Designing a minibinder against an Anaeromicrobium phosphoesterase

A phenylalanine stands out from a short helix near the N-terminus of our target, a calcineurin-like phosphoesterase domain-containing protein from Anaeromicrobium. Several isoleucines surround it, with polar and charged residues at the edges. The binder is an 80-residue helical miniprotein.

The target sequence is: MVNIKKIFSHIIGNIYIPKYILHINDPILLHISDTPTILYGPIKRLIHEINPTYIVHTGDLVDNIKLEIYPSKIASYSSSLPKLINILESSKALEVYIGLGNHDKKEVVQNLCNRSILIDSCSKVNIRGISMNIGHFPKRVALNPTTFNLFGHSVEIKTHEKNGHIFLNGITGINIINLNTLDVHILSYPYGTDDIRMRRSRIGF

The starting binder is: GEPTDAESFRSGRRFYEVVQRARAARSRRERRALYAEFIEELPDAAVSHLYEVVLPSSDRSLRRMLLRLLARRARRRRRR

Computed backbone of the complex, before any changes:
């Protein structure tokens, strides 16, 4: 059966949230990555509706600004970033983790964060007894894998499972981990999200 | 009732086409005309689904325009 609400939602830039996600009573972890500013509104709504216990952003926080390529855009980056940090930190999440990407400026992120835990390269954290490897770059995350391995950066390295390790790409999907059952639910980003990410990359290099 | 799968697919394809044309439009009047045509053509079964999708939208300009057009359609239907 065709889901007309999902279709309409994605056409106008919303994140479609299936009803079964809203009925999860277990603690959940939300994993997102490489977020252009156009996604900040939809992400705020998503967080409000699903109320995650943990939030992980695996970097490139203002992804319509390729700061590594265009360092002169630091003012635009700095003016955009507070909205996202406020969305994440005003949530009811117990912990917020931010893995810094190649287009992030550590000093700017650090100055804006009041409670978020910044991860410079790659770090293993324990969340409710579950080992989580968090970083922006998939190759860094894959060197010493844990139960869950959360990354972004590349659309080419897919979400997969290998040798009992689960690898979640936050650029290709919005990942939700049920922390009691260890089930993974993946929501789609709206239409055009990848075009915004890739267009800046192709133009720059 | 609920829209059929065929109605849902056609309505989705039409909405995608209308949004793309509206992005290319040079005036608000042209954009409004494109959305008005789509909303008039929309099957009755799909109308409530569009309302539900538009209400939480972060795009305030698009939300306002679409809600006004949906309300106008509802008003015209009452006159019949």
């Amino acid at each position: 059966m065709v889901n007309i609400k999902k279709i309409f939602s994605h056409i106008i830039g919303n994140i479609y949230i299936p009803k079964y996600i809203l009925h999860i009573n277990d603690p959940i972890l939300l994993h997102i990555s490489d977020t252009p500013t156009i996604l900040y509104g939809p992400i705020k709504r998503l967080i409000h509706e699903i109320n995650p216990t943990y939030i992980v952003h695996t970097g490139d926080l203002v992804d319509n600004i390729k700061l590594e390529i265009y360092p002169s855009k630091i003012a635009s980056y700095s003016s955009s970033l507070p909205k996202l940090i406020n969305i994440l930190e005003s949530s009811k999440a117990l912990e917020v983790y931010i893995g810094l990407g190649n287009h992030d400026k550590k000093e700017v992120v650090q100055n804006l964060c009041n409670r978020s835990i910044l991860i410079d390269s790659c770090s293993k954290v324990n969340i409710r007894g579950i080992s989580m490897n968090i970083g922006h770059f998939p190759k860094r995350v894959a060197l010493n894998p844990t139960t869950f391995n959360l990354f972004g950066h590349s659309v080419e390295i897919k979400t997969h499972e290998k040798n009992g390790h689960i690898f979640l790409n936050g650029i290709t999907g919005i990942n939700i981990i049920n922390l009691n059952t260890l089930d993974v639910h993946i929501l789609s980003y709206p239409y055009g999200t990848d075009d915004i990410r890739m267009r800046r990359s192709r133009i720059g290099f | 009732g609920e829209p059929t799968d065929a109605e849902s697919f056609r309505s989705g394809r039409r909405f995608y086409e209308v949004v793309q044309r509206a992005r290319a439009a040079r005036s608000r009047r042209e954009r409004r005309a494109l959305y008005a045509e789509f909303i008039e053509e929309l099957p009755d079964a799909a109308v409530s689904h569009l309302y539900e999708v538009v209400l939480p939208s972060s795009d305030r300009s698009l939300r306002r325009m679409l809600l006004r057009l949906l309300a106008r359609r509802a008003r015209r239907r009452r006159r019949r």

All structures and outcomes here are computed, with binding changes judged by a score of the predicted interface rather than by experiment.

At the start, binder Ser11, Phe15, Phe38, Leu50 and Val53 gather around that phenylalanine, target Phe8. The binder's first helix also runs past target Val2, Ile4 and Ile11, while its third helix and the following loop reach target Lys5, Gly41 and Arg45. Each round makes substitutions in the best design so far and is compared with it.

Round 1 tries E52W/P56Q/S58N, which is far inferior by the score. Binder Glu52 forms a salt bridge with target Lys5, while binder Pro56 and Ser58 rest against target Arg45 and Gly41. Tryptophan cannot supply the negative charge, a plausible cost. The variant has no reliable predicted pose, however, so its new contacts are unknown.

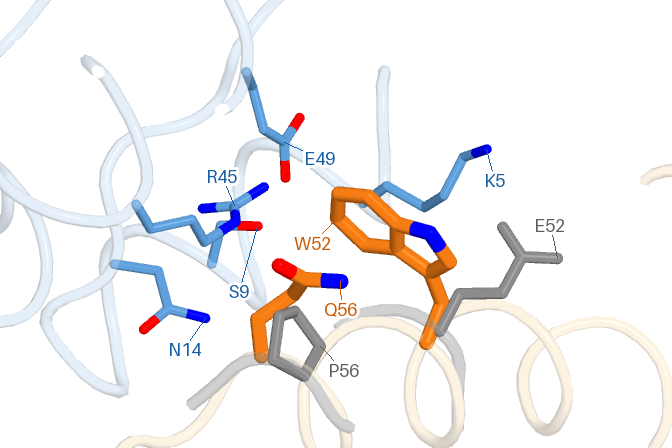
E52W and P56Q overlaid on the earlier pose near target Lys5, Asn14 and Arg45, with old side chains gray, new ones orange and target residues blue. Here and below, any dashes link polar atoms that lie close in one sampled model; the text counts only contacts that most of the models share.

In round 2, F15V/E52Y/S57Q scores far below the start. Binder Phe15 spans target Phe8, Ile11 and Ile12, and valine may be too short to do so. The salt bridge is again removed, whereas binder Ser57 has only glancing contacts to lose. No dependable pose emerges.

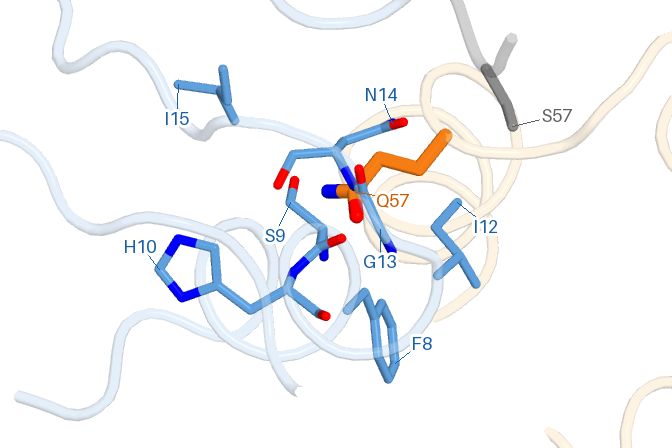
S57Q overlaid on the earlier pose near target Ile12 and Asn14.

Round 3, S8G/F15H, is also greatly inferior, with no settled pose. Glycine removes the binder side chain that meets target Val2 and Ile4 and tends to loosen a helix. Histidine keeps a ring at binder position 15, but its polarity may suit the hydrophobic patch poorly.

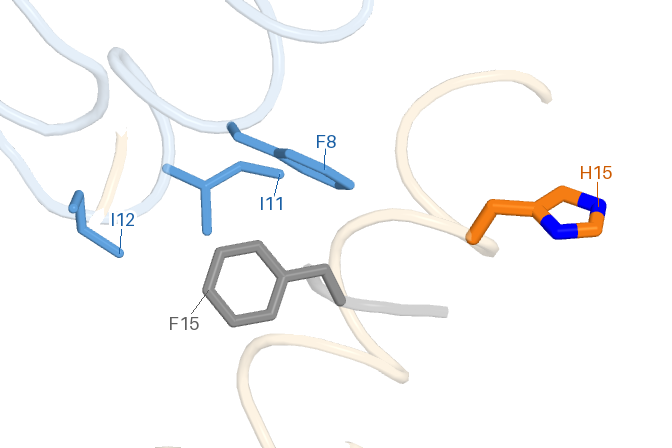
F15H overlaid on the earlier pose beside target Phe8, Ile11 and Ile12.

With F15I/Y16R/A46L, round 4 brings a large fall in the score. Isoleucine changes the shape of the binder's central contact, arginine puts a charge where binder Tyr16 meets target Ile11, and leucine enlarges binder Ala46, which just grazes target Ile4 and Phe8. Without a trustworthy pose, these effects cannot be separated.

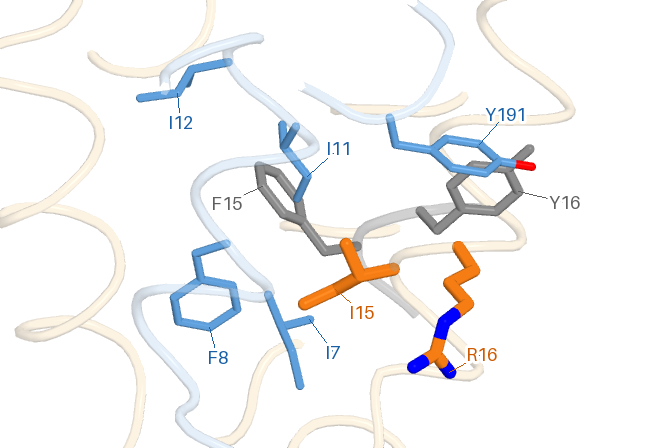
F15I and Y16R with target Ile7, Phe8, Ile11, Ile12 and Tyr191.

Round 5 tests Y16F/P56S/S57E, and the result is far inferior. The ring facing target Ile11 loses only a hydroxyl, but the end of the binder's third helix exchanges a rigid proline for serine and gains an acidic neighbour. The model cannot place this variant with confidence, and the old contacts offer no clear explanation.

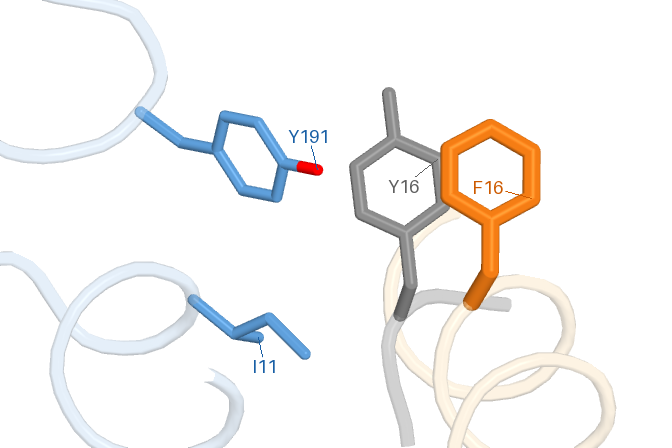
Y16F overlaid on the earlier pose near target Ile11 and Tyr191.

Round 6 combines L50F/E52K/V53F and scores much worse, again without a credible pose. Binder Leu50, which touches target Phe8, becomes aromatic. Lysine at binder position 52 could repel target Lys5, and a large ring may not fit where binder Val53 nestles among target Lys5, Phe8, Ser9 and Ile12.

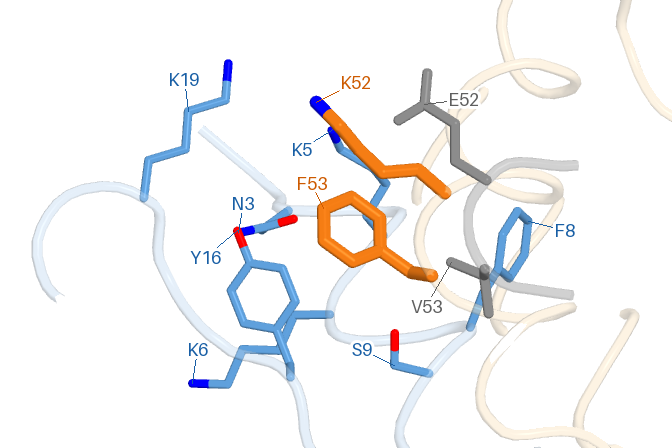
V53F and E52K overlaid on the earlier pose near target Lys5, Phe8 and Ser9.

F15Y/F38D/S58G, in round 7, is inferior by a wide margin. Binder Phe15 and Phe38 both touch target Phe8, so this adds a hydroxyl and a charge to nonpolar surroundings, probably at a cost. Glycine also removes the binder side chain beside target Gly41. The pose is left uncertain.

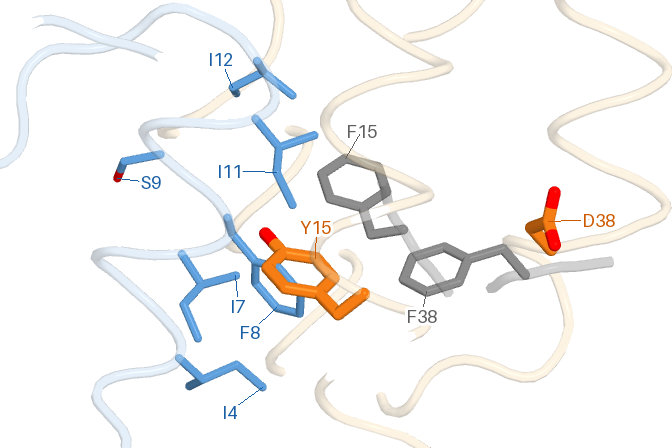
F15Y and F38D overlaid on the earlier pose around target Ile4, Phe8, Ile11 and Ile12.

In round 8, V19T/L50K drops far below the starting score and yields no reliable pose. Binder Val19 lies against target Ile11, and binder Leu50 against target Phe8. Threonine and lysine would bring a hydroxyl and a charge to surfaces with nothing to pair them with.

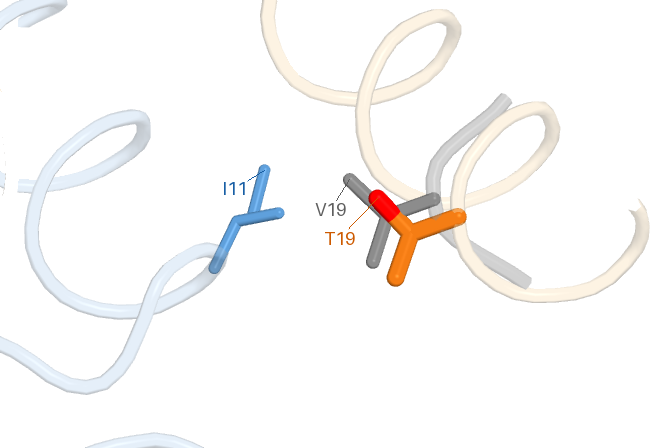
V19T overlaid on the earlier pose beside target Ile11.

Round 9 makes D5Y/V19N, which proves far inferior. Binder Asp5 touches target Met1 and Val2 and hydrogen-bonds to the latter's backbone, a bond tyrosine is unlikely to reproduce. Asparagine again presents a polar group to target Ile11. With no convincing pose, both explanations are tentative.

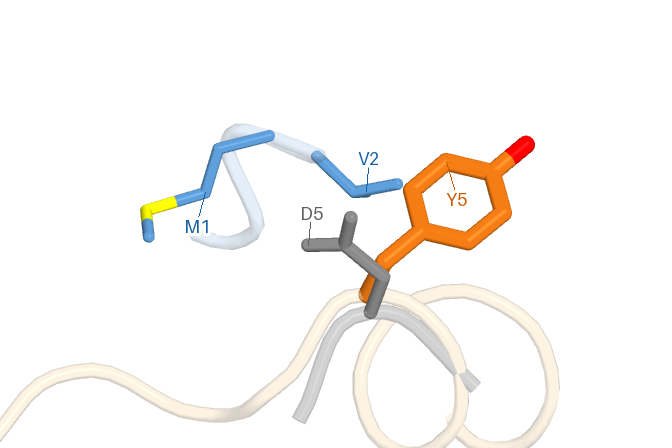
D5Y overlaid on the earlier pose near target Met1 and Val2.

Round 10 tries L50F/P56T, and it is superior by the score. Binder Phe50 keeps the contact with target Phe8, now ring against ring. Binder Thr56 still meets target Arg45 and adds a hydrogen bond to target Asn14, which proline's side chain cannot make. Elsewhere, binder Phe9 reaches target Val2, while binder Asp5 leaves target Met1 and binder Val53 leaves target Ile12. Either substitution could account for the gain, and both are carried forward in the best design so far.

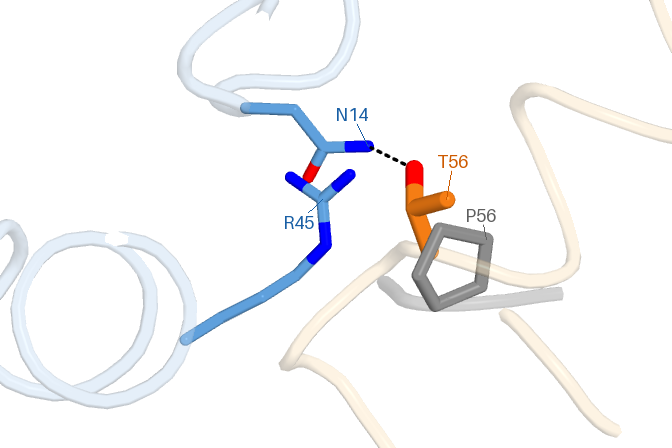
P56T with target Asn14 and Arg45.

Against this new reference, round 11's D5L/V53N is greatly inferior and has no dependable pose. Leucine lacks the carboxylate that can bond to the backbone of target Val2. Asparagine puts an amide where binder Val53 offers a compact hydrocarbon to target Phe8, likely a poor exchange.

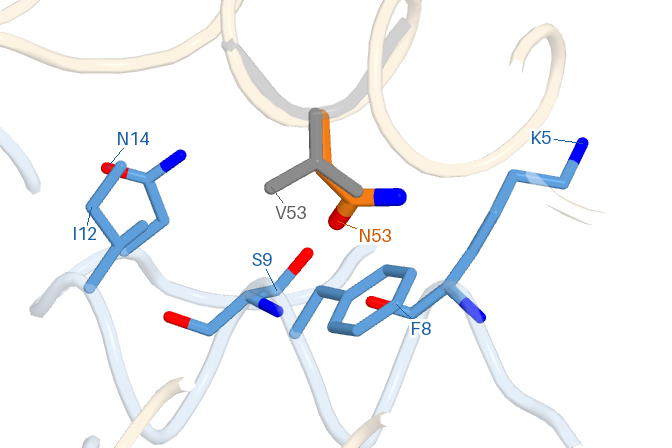
V53N overlaid on the earlier pose among target Lys5, Phe8, Ser9, Ile12 and Asn14.

Round 12, F50H/S57M/L62Y, also scores far lower. Histidine makes the ring facing target Phe8 more polar, methionine lengthens a binder residue that only brushes target Asn14, and tyrosine enlarges binder Leu62 next to target Ile12. Polarity or crowding could be responsible, but no reliable pose is available to tell.

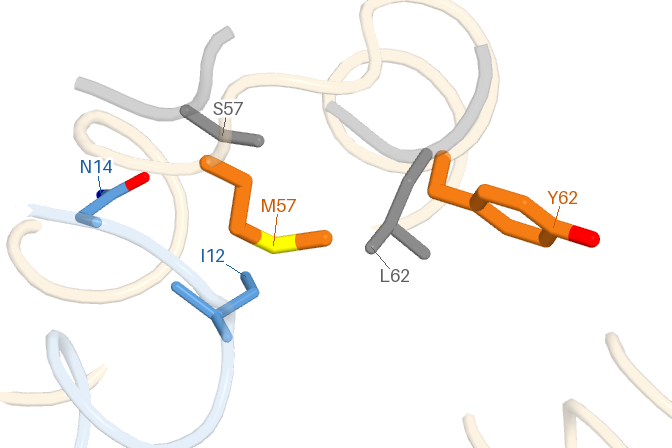
S57M and L62Y overlaid on the earlier pose near target Ile12 and Asn14.

In round 13, F15W/A46I/F50M is inferior by the score, though not drastically. Binder Trp15 still covers target Phe8, Ile11 and Ile12 and adds a hydrogen bond to the backbone of target Phe8, whose ring binder Ile46 and Met50 also touch. Binder Thr56 gains a backbone hydrogen bond with target Arg45. Yet binder Pro3, Phe38 and Val53 lose their respective links to target Ile4, Phe8 and Asn14. The added bulk may shift the binder enough to outweigh the new bonds.

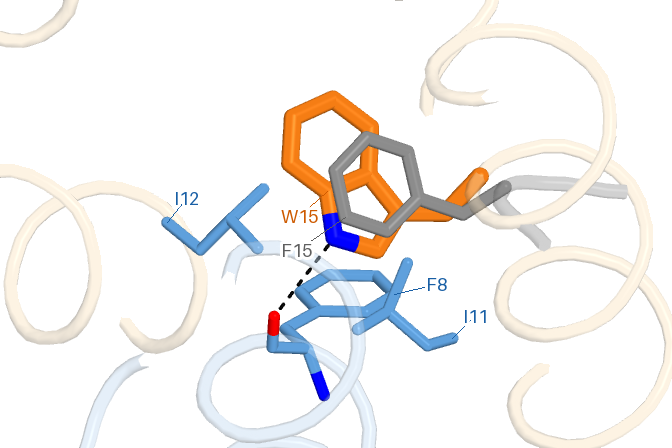
F15W with target Phe8, Ile11 and Ile12.

Round 14 makes F38L/T56S/S57N and is far inferior. Binder Leu38 has no steady hold on the target, although binder Leu42, Ala46 and His49 now meet target Phe8. Binder Ser56 stays against target Arg45 but loses the bond to target Asn14, while binder Asn57 bonds to that residue and to the backbone of target Ile12. Meanwhile, binder Pro3 and Asp5 release target Ile4 and Val2. The new contacts apparently fail to compensate, and the round 10 design stands.

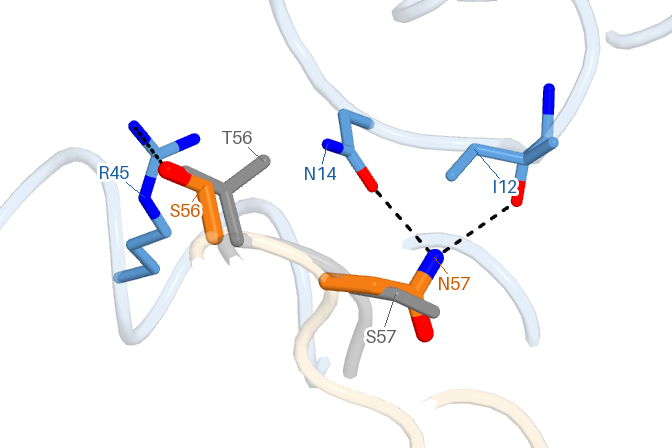
T56S and S57N with target Ile12, Asn14 and Arg45.

With S8R/F15L, round 15 sees the score fall steeply and leaves no firm pose. Arginine puts a long, charged chain where small binder Ser8 fits against target Val2 and Ile4. Leucine is smaller than binder Phe15 but remains hydrophobic. This round alone cannot apportion the loss.

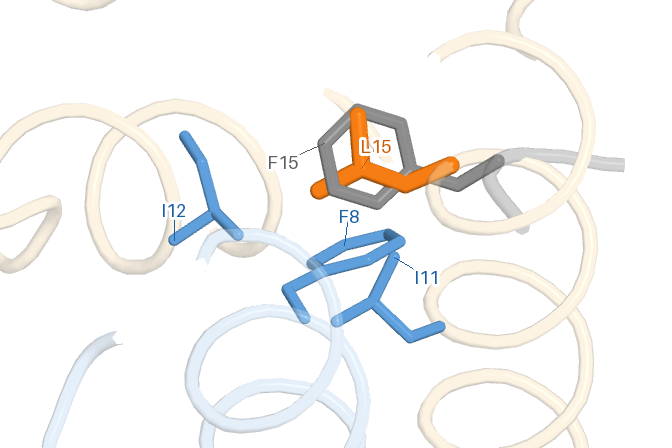
F15L overlaid on the earlier pose beside target Phe8, Ile11 and Ile12.

Round 16 tests F15L/S58T/R79D, which comes out superior by the score and is kept. Binder Leu15 retains the contacts with target Phe8, Ile11 and Ile12, which suggests that arginine was the trouble in round 15. Binder Thr58, with its extra methyl group, extends from target Gly41 to Pro42 and Arg45. Binder position 79 has no steady target contact before or after. Binder Val53 regains target Ile12, while binder Phe38 and Leu62 lose target Phe8 and Ile12, respectively. No single substitution can be given the credit.

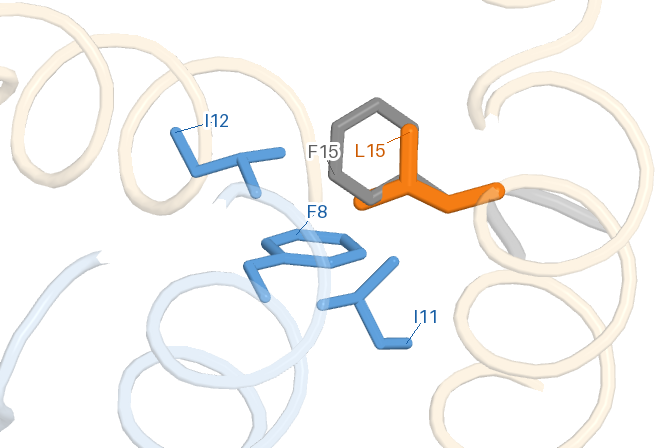
F15L with target Phe8, Ile11 and Ile12.

The best design overall is that of round 16, carrying F15L/L50F/P56T/S58T/R79D. It is far superior to the start by the score, and its interface is predicted with confidence.

Its sequence is: GEPTDAESFRSGRRLYEVVQRARAARSRRERRALYAEFIEELPDAAVSHFYEVVLTSTDRSLRRMLLRLLARRARRRRDR

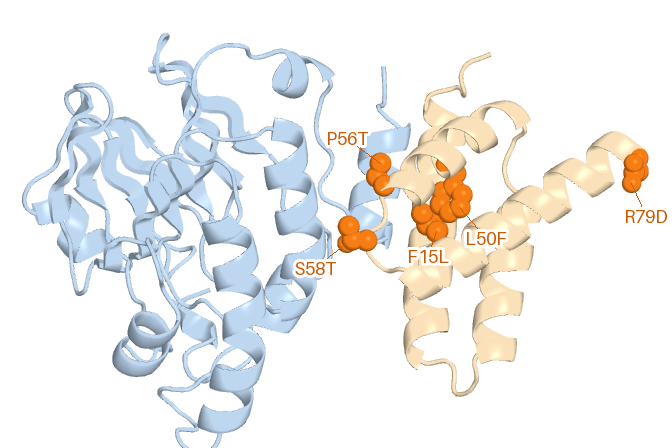
The whole final complex, with the target pale blue, the binder pale orange and side chains that differ from the start as orange spheres.

What, then, does this target want? The predictions favor a hydrophobic cover over target Phe8, Ile11 and Ile12: leucine or phenylalanine at binder position 15, phenylalanine at 50, compact valines at 19 and 53, and Tyr16 alongside. At one edge, they favor a small residue at binder position 8, Asp5 bonding to the backbone of target Val2, and Glu52 pairing with target Lys5. At the other, they favor threonines at binder positions 56 and 58, the first bonding to target Asn14 and the second lying across target Gly41, Pro42 and Arg45.

The predictions argue against polar or charged groups on the hydrophobic patch, bulky replacements at binder positions 8 and 53, and giving up the salt bridge or the hold on the target's N-terminus. Because every round changes several residues together, these preferences are inferences from combinations.